# Designing a minibinder for a GYD domain-containing protein

This site asks a binder to cover nonpolar side chains while accommodating the arginines and aspartates among them. Burying greasy surface is generally favorable, but burying a charge without a partner is costly. The target is a GYD domain-containing protein from an Armatimonadota bacterium, and the binder is a helical protein of 69 residues.

Target sequence: MPAFVLFTRLPAEAVSDPRGFRATAQRVSAALRQIPGVRWISSYAVLGPHDVVDVFEAPDSETATRVALTLRRLAGVSTETYPAVPWDDFLNLLDQVSEGS

Starting binder: DEILREFERLIRSGDYDRALRLLEEEQDPRLYEAARELVREDADNPAAQRFYFAAMALAFGDWLREIHQ

Computed backbone of the complex, before any changes:
Amino acid sequence: MPAFVLFTRLPAEAVSDPRGFRATAQRVSAALRQIPGVRWISSYAVLGPHDVVDVFEAPDSETATRVALTLRRLAGVSTETYPAVPWDDFLNLLDQVSEGS
Amino acid sequence: DEILREFERLIRSGDYDRALRLLEEEQDPRLYEAARELVREDADNPAAQRFYFAAMALAFGDWLREIHQ
């Protein structure tokens, strides 16, 4: 199943309205659970231009886009999403390209 | 302005406990943005790393728990 890496930057403005942002998170969580075929793999809090990195699987890029749009539309967060290949799968692909050498 | 300057001074001097208390008390987005920027300048410092992740947990902890259930 295809993998995706999702970078999220949380809005600092939420600091001034934490109850409102919590309620938004509940709506986002419910909406994300309704997207079929999404499997969350791992998540990291990061020190960088973004705050969170999530790795998830989805059947296609349309499903991954729906995840990102749900976050953007409901929570006002900014996101970047990249299709990804797990390292072992990448090495298998590399071996296939190199096969017969 | 004076609160923001005090916050930045606390971070630069390594007084992270006071910086966290000020962030919690003021609930001011400018403080969180300043923390994000200043800690990136000192990203290899474990104490600065712990401060930043504590600040993130203080600011967004409920959202992070809710989304990653």

All structures and binding effects here are predictions from modelled interfaces, not measurements. Each design is compared with the reference, the best design so far, and its mutations carry forward only if it replaces that reference. Mutated positions always belong to the binder.

## Arginine 36 to leucine

Arginine 36 to leucine is expected to lower affinity for the target. In the third helix, Arg36 forms a salt bridge with the target's Asp51 and a hydrogen bond to its Leu10 backbone. Leucine can make neither and only grazes the surface. Those bonds apparently outweigh any repulsion from the target's nearby Arg9.

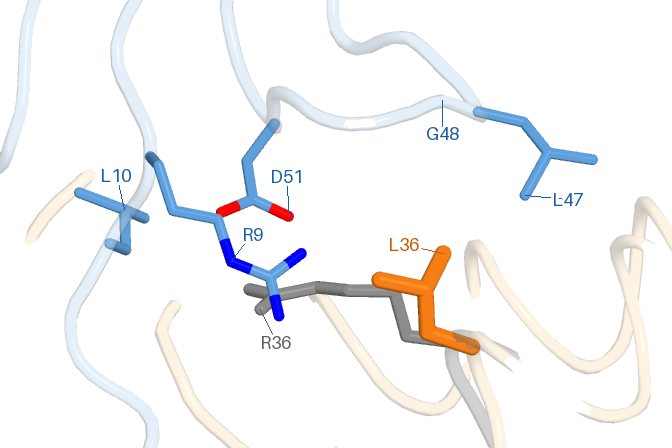
Arginine 36 to leucine near Arg9, Leu10 and Asp51, with the old side chain gray, the new one orange and target residues blue. Here and below, any dashes link polar atoms that lie close in one sampled model; a bond that most other predictions lack is treated as absent in the text.

## Glutamine 27 to glycine, histidine 68 to tyrosine

This pair is predicted to be favorable for binding and becomes the reference. Gly27, in a loop, trades packing on the target's Val15 for a backbone hydrogen bond with its Ser16. Tyr68 loses histidine's hydrogen bond to the target's Ser43, keeps one to Asp54 and adds packing on Val52 and Asp54. Either mutation could supply the gain.

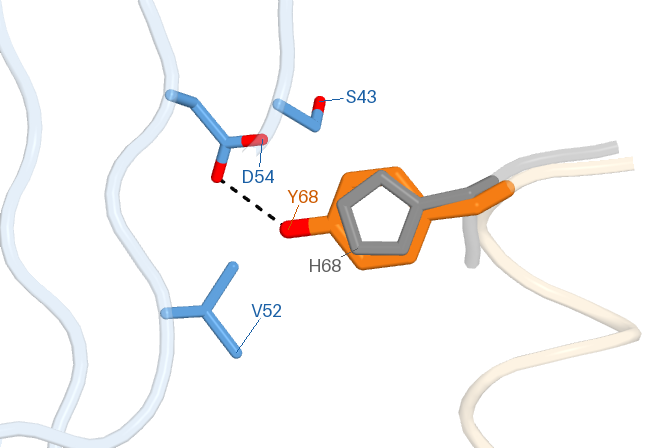
Histidine 68 to tyrosine, with the target's Ser43, Val52 and Asp54.

## Arginine 36 to phenylalanine, phenylalanine 60 to alanine

Computed for this pair: much weaker binding, with no reliable placement of the binder. Phenylalanine cannot replace the salt bridge to the target's Asp51. Alanine, in the fourth helix, lacks the ring that covers the target's Leu10, Pro11, Ala14 and Phe21. Both losses plausibly matter.

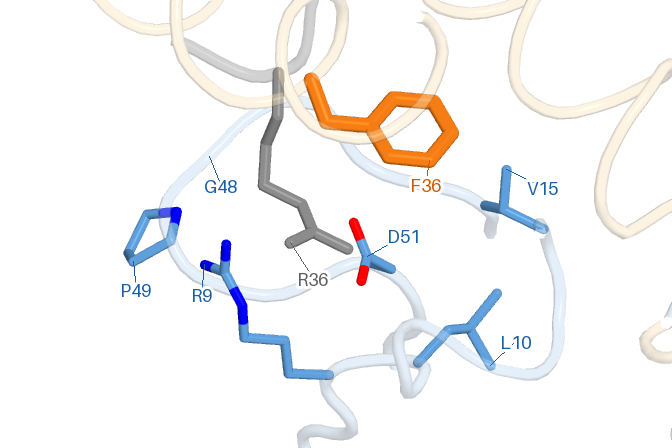
Arginine 36 to phenylalanine, with the target's Arg9, Leu10 and Asp51.

## Glutamate 33 to phenylalanine, phenylalanine 53 to methionine

Given these mutations, the model would expect greatly diminished binding, and the binder's position is uncertain. In the reference, Glu33 pairs with the target's Arg9 while Phe53 rests on its Ala45 and Leu47. Losing the charge pair, the rigid ring or both could explain the result.

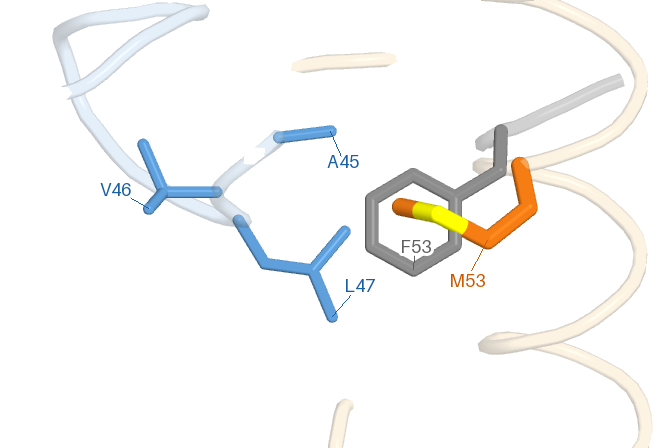
Phenylalanine 53 to methionine, with the target's Ala45, Val46 and Leu47.

## Proline 29 to isoleucine, methionine 56 to lysine

The predicted effect on affinity is strongly detrimental, and no dependable complex emerges. Pro29 sits against the target's Ala12, Glu13 and Val15, and Met56 against its Ala45 and Asp51. Lysine might seem a natural partner for that aspartate, but burying its charge may be costly, and removing proline may alter the third helix's start.

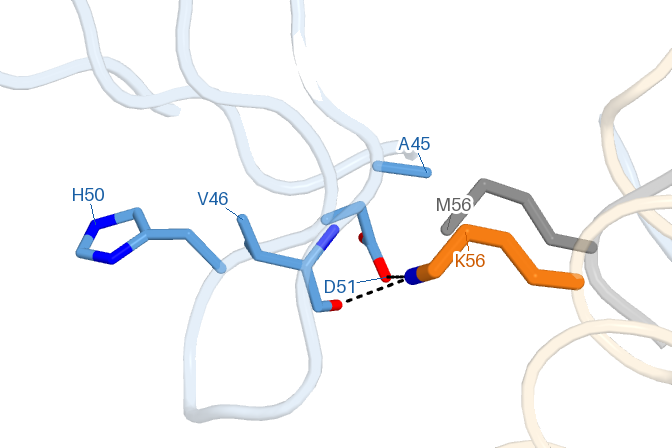
Methionine 56 to lysine, with the target's Ala45, Val46, His50 and Asp51.

## Methionine 56 to arginine, phenylalanine 60 to histidine

This variant is predicted to bind far less strongly, and the model cannot place it with confidence. Both mutations put polar groups on the fourth helix's nonpolar face. Histidine keeps a ring, but one likely less suited to the target's Leu10 and Phe21.

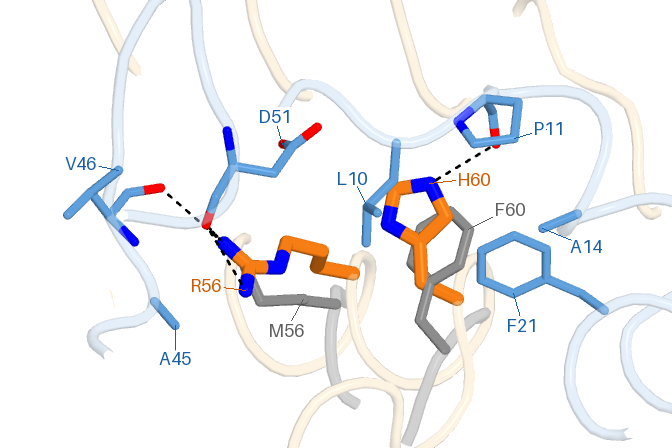
Methionine 56 to arginine and phenylalanine 60 to histidine, with the target's Leu10, Phe21, Ala45 and Asp51.

## Phenylalanine 53 to leucine, phenylalanine 60 to tyrosine

These mutations are expected to lower affinity sharply. Leu53 loses the target's Leu47 and only brushes its Ala45. Tyr60 keeps phenylalanine's packing partners and adds hydrogen bonds to the target backbone at Pro11 and Ala12. New hydrogen bonds do not guarantee improvement, though the fault could lie with either mutation.

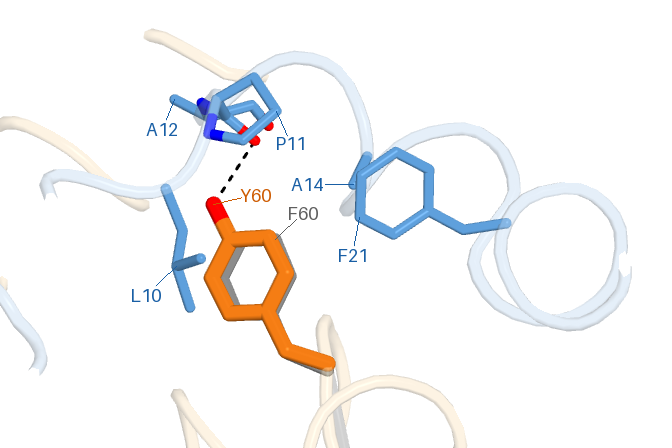
Phenylalanine 60 to tyrosine, with the target's Leu10, Pro11, Ala12, Ala14 and Phe21.

## Valine 39 to threonine, phenylalanine 60 to methionine

This pair is predicted to be highly unfavorable for binding, leaving no trustworthy arrangement. Val39 makes only glancing contact with the target's Leu47, so Phe60 has more to lose. Flexible methionine may be a poor substitute for a flat ring, although threonine's polarity could also contribute.

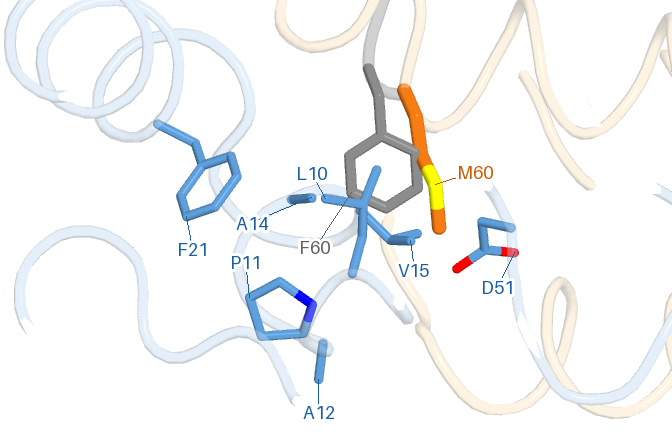
Phenylalanine 60 to methionine, with the target's Leu10, Pro11, Ala14 and Phe21.

## Glycine 27 to aspartate, tryptophan 63 to phenylalanine

Computed for these mutations: far weaker binding. Asp27 still has a backbone hydrogen bond to the target's Ser16. Phe63 stays on the target's Leu10, Phe21, Ala25 and Ala75, but loses tryptophan's packing on Arg22 and its hydrogen bond to Thr24. Phenylalanine is smaller and has no ring NH to donate.

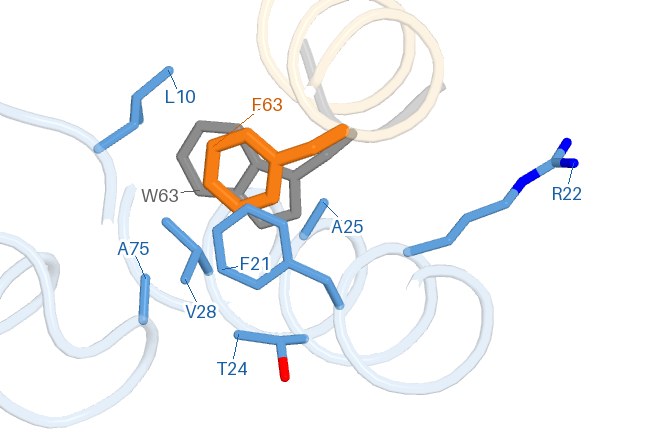
Tryptophan 63 to phenylalanine, with the target's Phe21, Arg22, Thr24 and Ala25.

## Tyrosine 52 to methionine, tryptophan 63 to phenylalanine

Given this pair, the model would expect diminished binding. Met52 retains packing on the target's Leu47 but cannot reproduce tyrosine's hydrogen bond to its Asp51. Phe63 gives up the same contacts as before. Both designs containing it fall behind, which suggests a preference for tryptophan without isolating it.

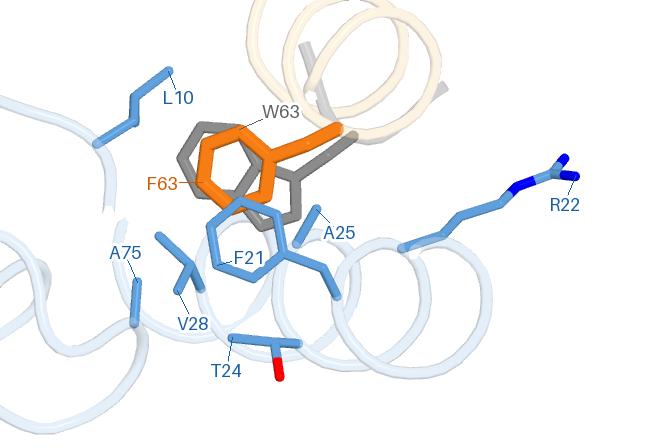
Tryptophan 63 to phenylalanine, with the target's Leu10, Phe21, Arg22 and Thr24.

## Tyrosine 32 to tryptophan, isoleucine 67 to valine

The predicted effect on affinity is beneficial, and this design becomes the reference. Trp32 keeps the target's Ala12 but leaves Val15, while Val67 keeps the target's Ala25 and Val28 but leaves Ser29. These losses do not explain the gain. The binder may sit differently, since its Arg40 now reaches the target's Leu47 and its Tyr52 bonds to the target's Val46 backbone.

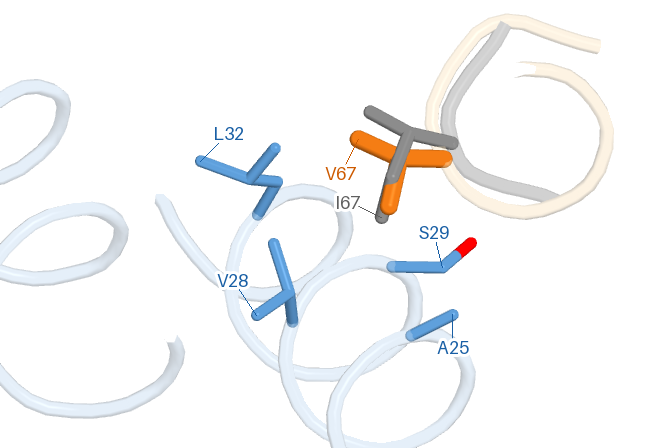
Isoleucine 67 to valine, with the target's Ala25, Val28 and Ser29.

## Leucine 23 to phenylalanine, aspartate 62 to glycine

This variant is predicted to bind more strongly and takes over as the reference. From the second helix, Phe23 reaches the target's Val15, where leucine has no steady contact. Gly62 surrenders a salt bridge with the target's Arg22. The binder's Phe60 also gains contact with that valine, so better nonpolar coverage may outweigh the lost charge pair.

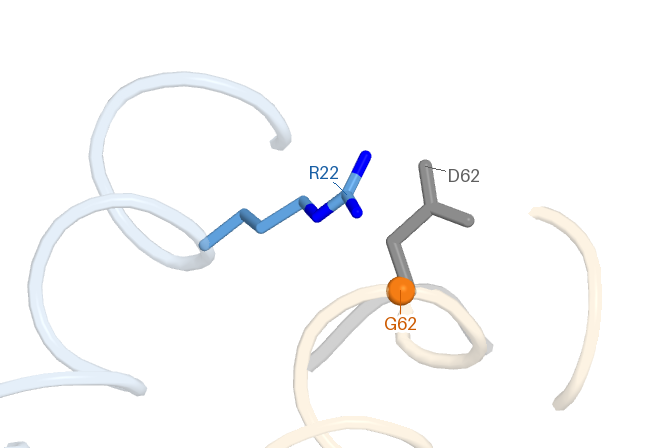
Aspartate 62 to glycine, with the target's Arg22.

## Glutamine 69 to asparagine

Glutamine 69 to asparagine is expected to leave affinity essentially intact, so the reference stands. This terminal glutamine only skims the target's Arg33, and the shorter asparagine has no lasting contact. Little seems to depend on it.

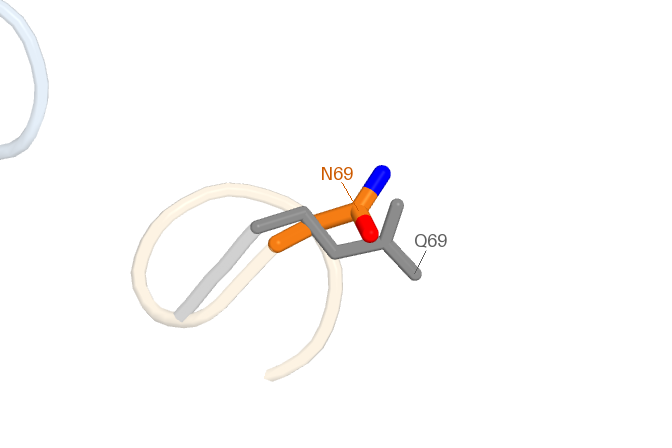
Glutamine 69 to asparagine, with no target residue close enough to draw.

## Methionine 56 to alanine, valine 67 to tryptophan

This pair is predicted to be unfavorable for binding. Trp67 extends valine's packing to the target's Leu71 and Ala75, but Ala56 no longer reaches its Asp51. The binder's Tyr52 also loses its hydrogen bond to that aspartate. Extra bulk near the helix end apparently fails to compensate, and may itself disturb the fit.

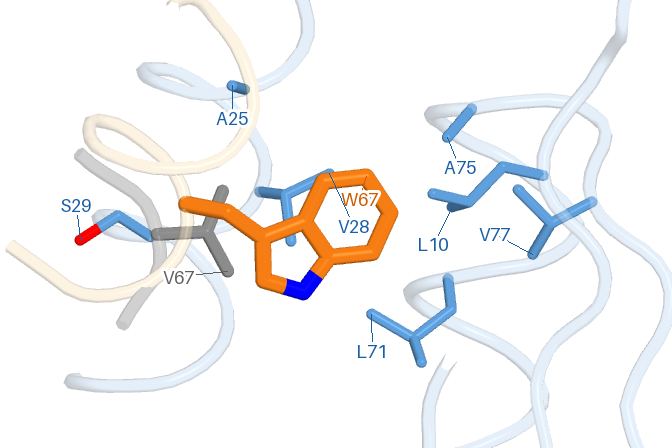
Valine 67 to tryptophan, with the target's Ala25, Val28, Leu71 and Ala75.

## Methionine 56 to arginine

Computed for methionine 56 to arginine alone: weaker binding. Arginine packs on the target's Ala45 and Asp51, yet bonds to the aspartate's backbone without forming a salt bridge. A poorly compensated charge would fit this result and the earlier lysine and arginine designs.

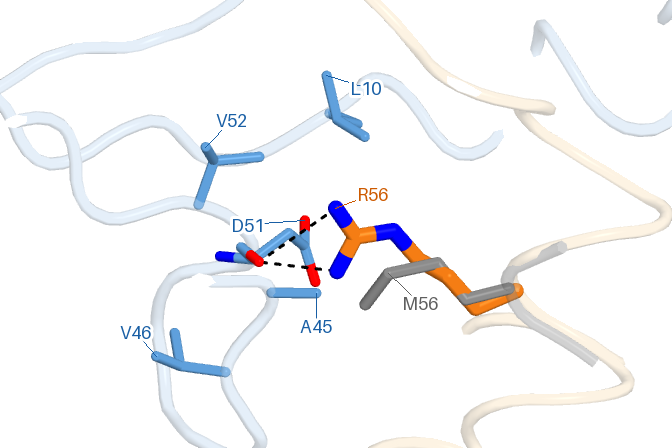
Methionine 56 to arginine, with the target's Leu10, Ala45 and Asp51.

## Glycine 27 to phenylalanine, alanine 59 to leucine

Given these mutations, the model would expect diminished binding. Both larger side chains pack on the target's Val15, which their predecessors hardly reach. However, the binder's Phe23 loses that valine, and its Pro29 loses the target's Glu13 and Ser16. The added bulk seems to displace existing contacts.

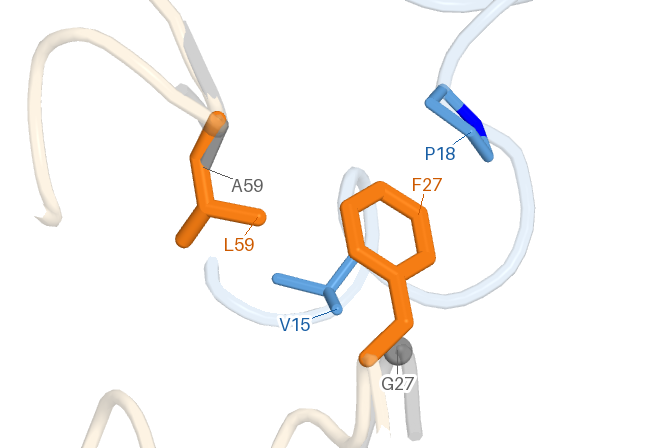
Glycine 27 to phenylalanine and alanine 59 to leucine, with the target's Val15 and Pro18.

## Phenylalanine 60 to tryptophan, leucine 64 to proline

The predicted effect on affinity is severely detrimental. Trp60 keeps phenylalanine's partners, adds the target's Ala12 and bonds to its Pro11 backbone. Pro64 leaves the target's Leu10 for Ala25 and Ser29, while the binder's Trp63 loses the target's Arg22 and Thr24. Proline lacks a backbone NH and may distort the helix, though the larger ring could share responsibility.

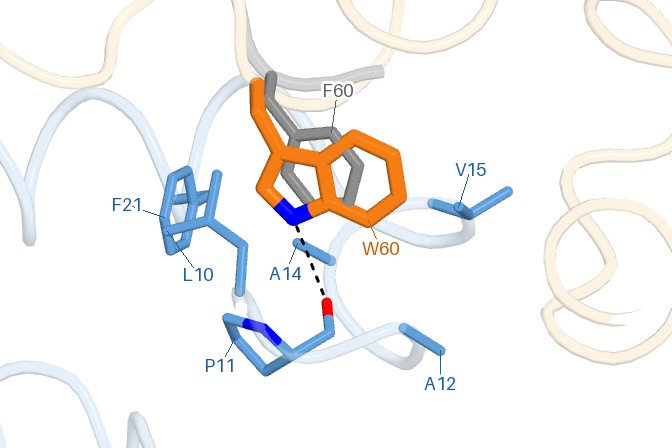
Phenylalanine 60 to tryptophan, with the target's Leu10, Pro11, Ala12 and Phe21.

## Glutamate 66 to phenylalanine

The glutamate 66 to phenylalanine variant is expected to bind much less strongly. The ring keeps contact with the target's Ala25 and Gln26, adds Arg22 and gains a backbone hydrogen bond to Ser29. Meanwhile, the binder's Trp63 loses its hold on the target's Arg22 and Thr24. Disturbing that tryptophan and removing an acid near the arginine may both be costly.

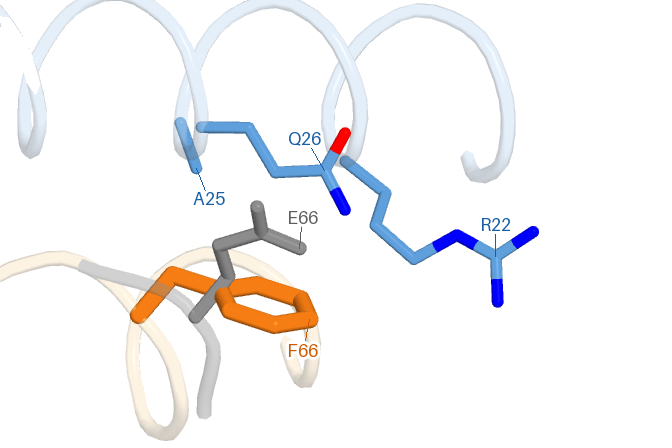
Glutamate 66 to phenylalanine, with the target's Arg22, Ala25 and Gln26.

## Valine 39 to alanine

Valine 39 to alanine is expected to raise affinity, making this design the reference. Alanine still touches the target's Leu47. The binder's Met56 gains packing on the target's Leu10 and Ala45, and its Tyr52 regains the hydrogen bond to the target's Val46 backbone. A smaller side chain may let these neighbors settle closer.

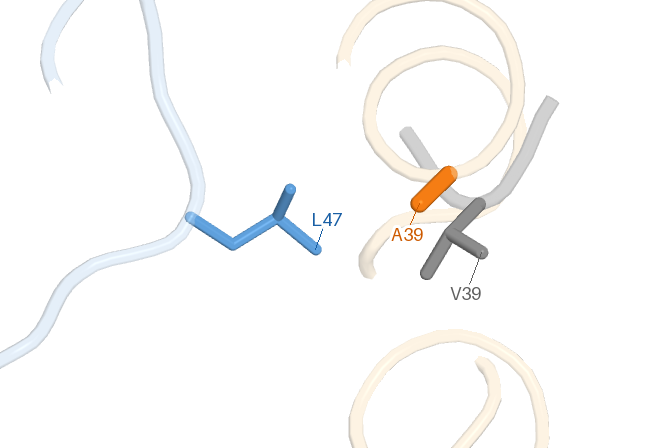
Valine 39 to alanine, with the target's Leu47.

## What the predictions favor

The last reference is the best design overall, with a confidently modelled interface and predicted binding far better than the start. It carries Phe23, Gly27, Trp32, Ala39, Gly62, Val67 and Tyr68.

Final binder: DEILREFERLIRSGDYDRALRLFEEEGDPRLWEAARELAREDADNPAAQRFYFAAMALAFGGWLREVYQ

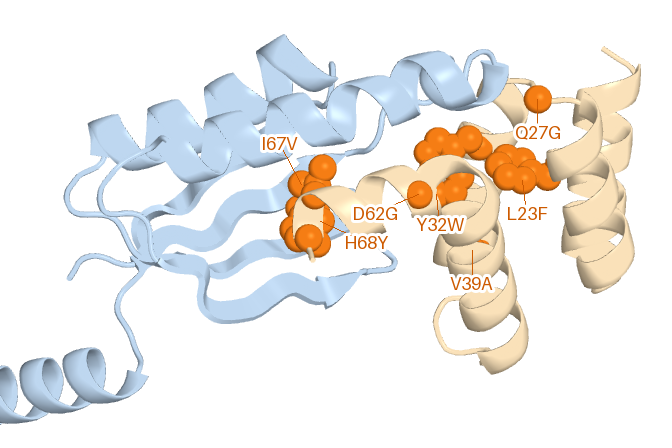
The final complex, with the target pale blue, the binder pale orange and side chains that differ from the start as orange spheres.

The predictions favor a nonpolar face on the binder's fourth helix. Phe53 covers the target's Ala45 to Leu47, Met56 lies on its Leu10, Ala45 and Asp51, and Phe60 and Trp63 cover its Leu10 and Phe21. Every design replacing one of these fares worse, although only position 56 is tested alone.

Polar partners belong around that face: the binder's Arg36 and Tyr52 for the target's Asp51, Glu33 for its Arg9, Glu66 for its Arg22, and Tyr68 for its Asp54. At the edges, the predictions favor small residues at binder positions 27, 39 and 67, with Phe23 and Trp32 on the target's Val15, though only Ala39 earns individual credit.

They argue against positive charge at binder position 56, nonpolar replacements at 36 or 66, proline within the fourth helix, and added bulk that displaces established contacts.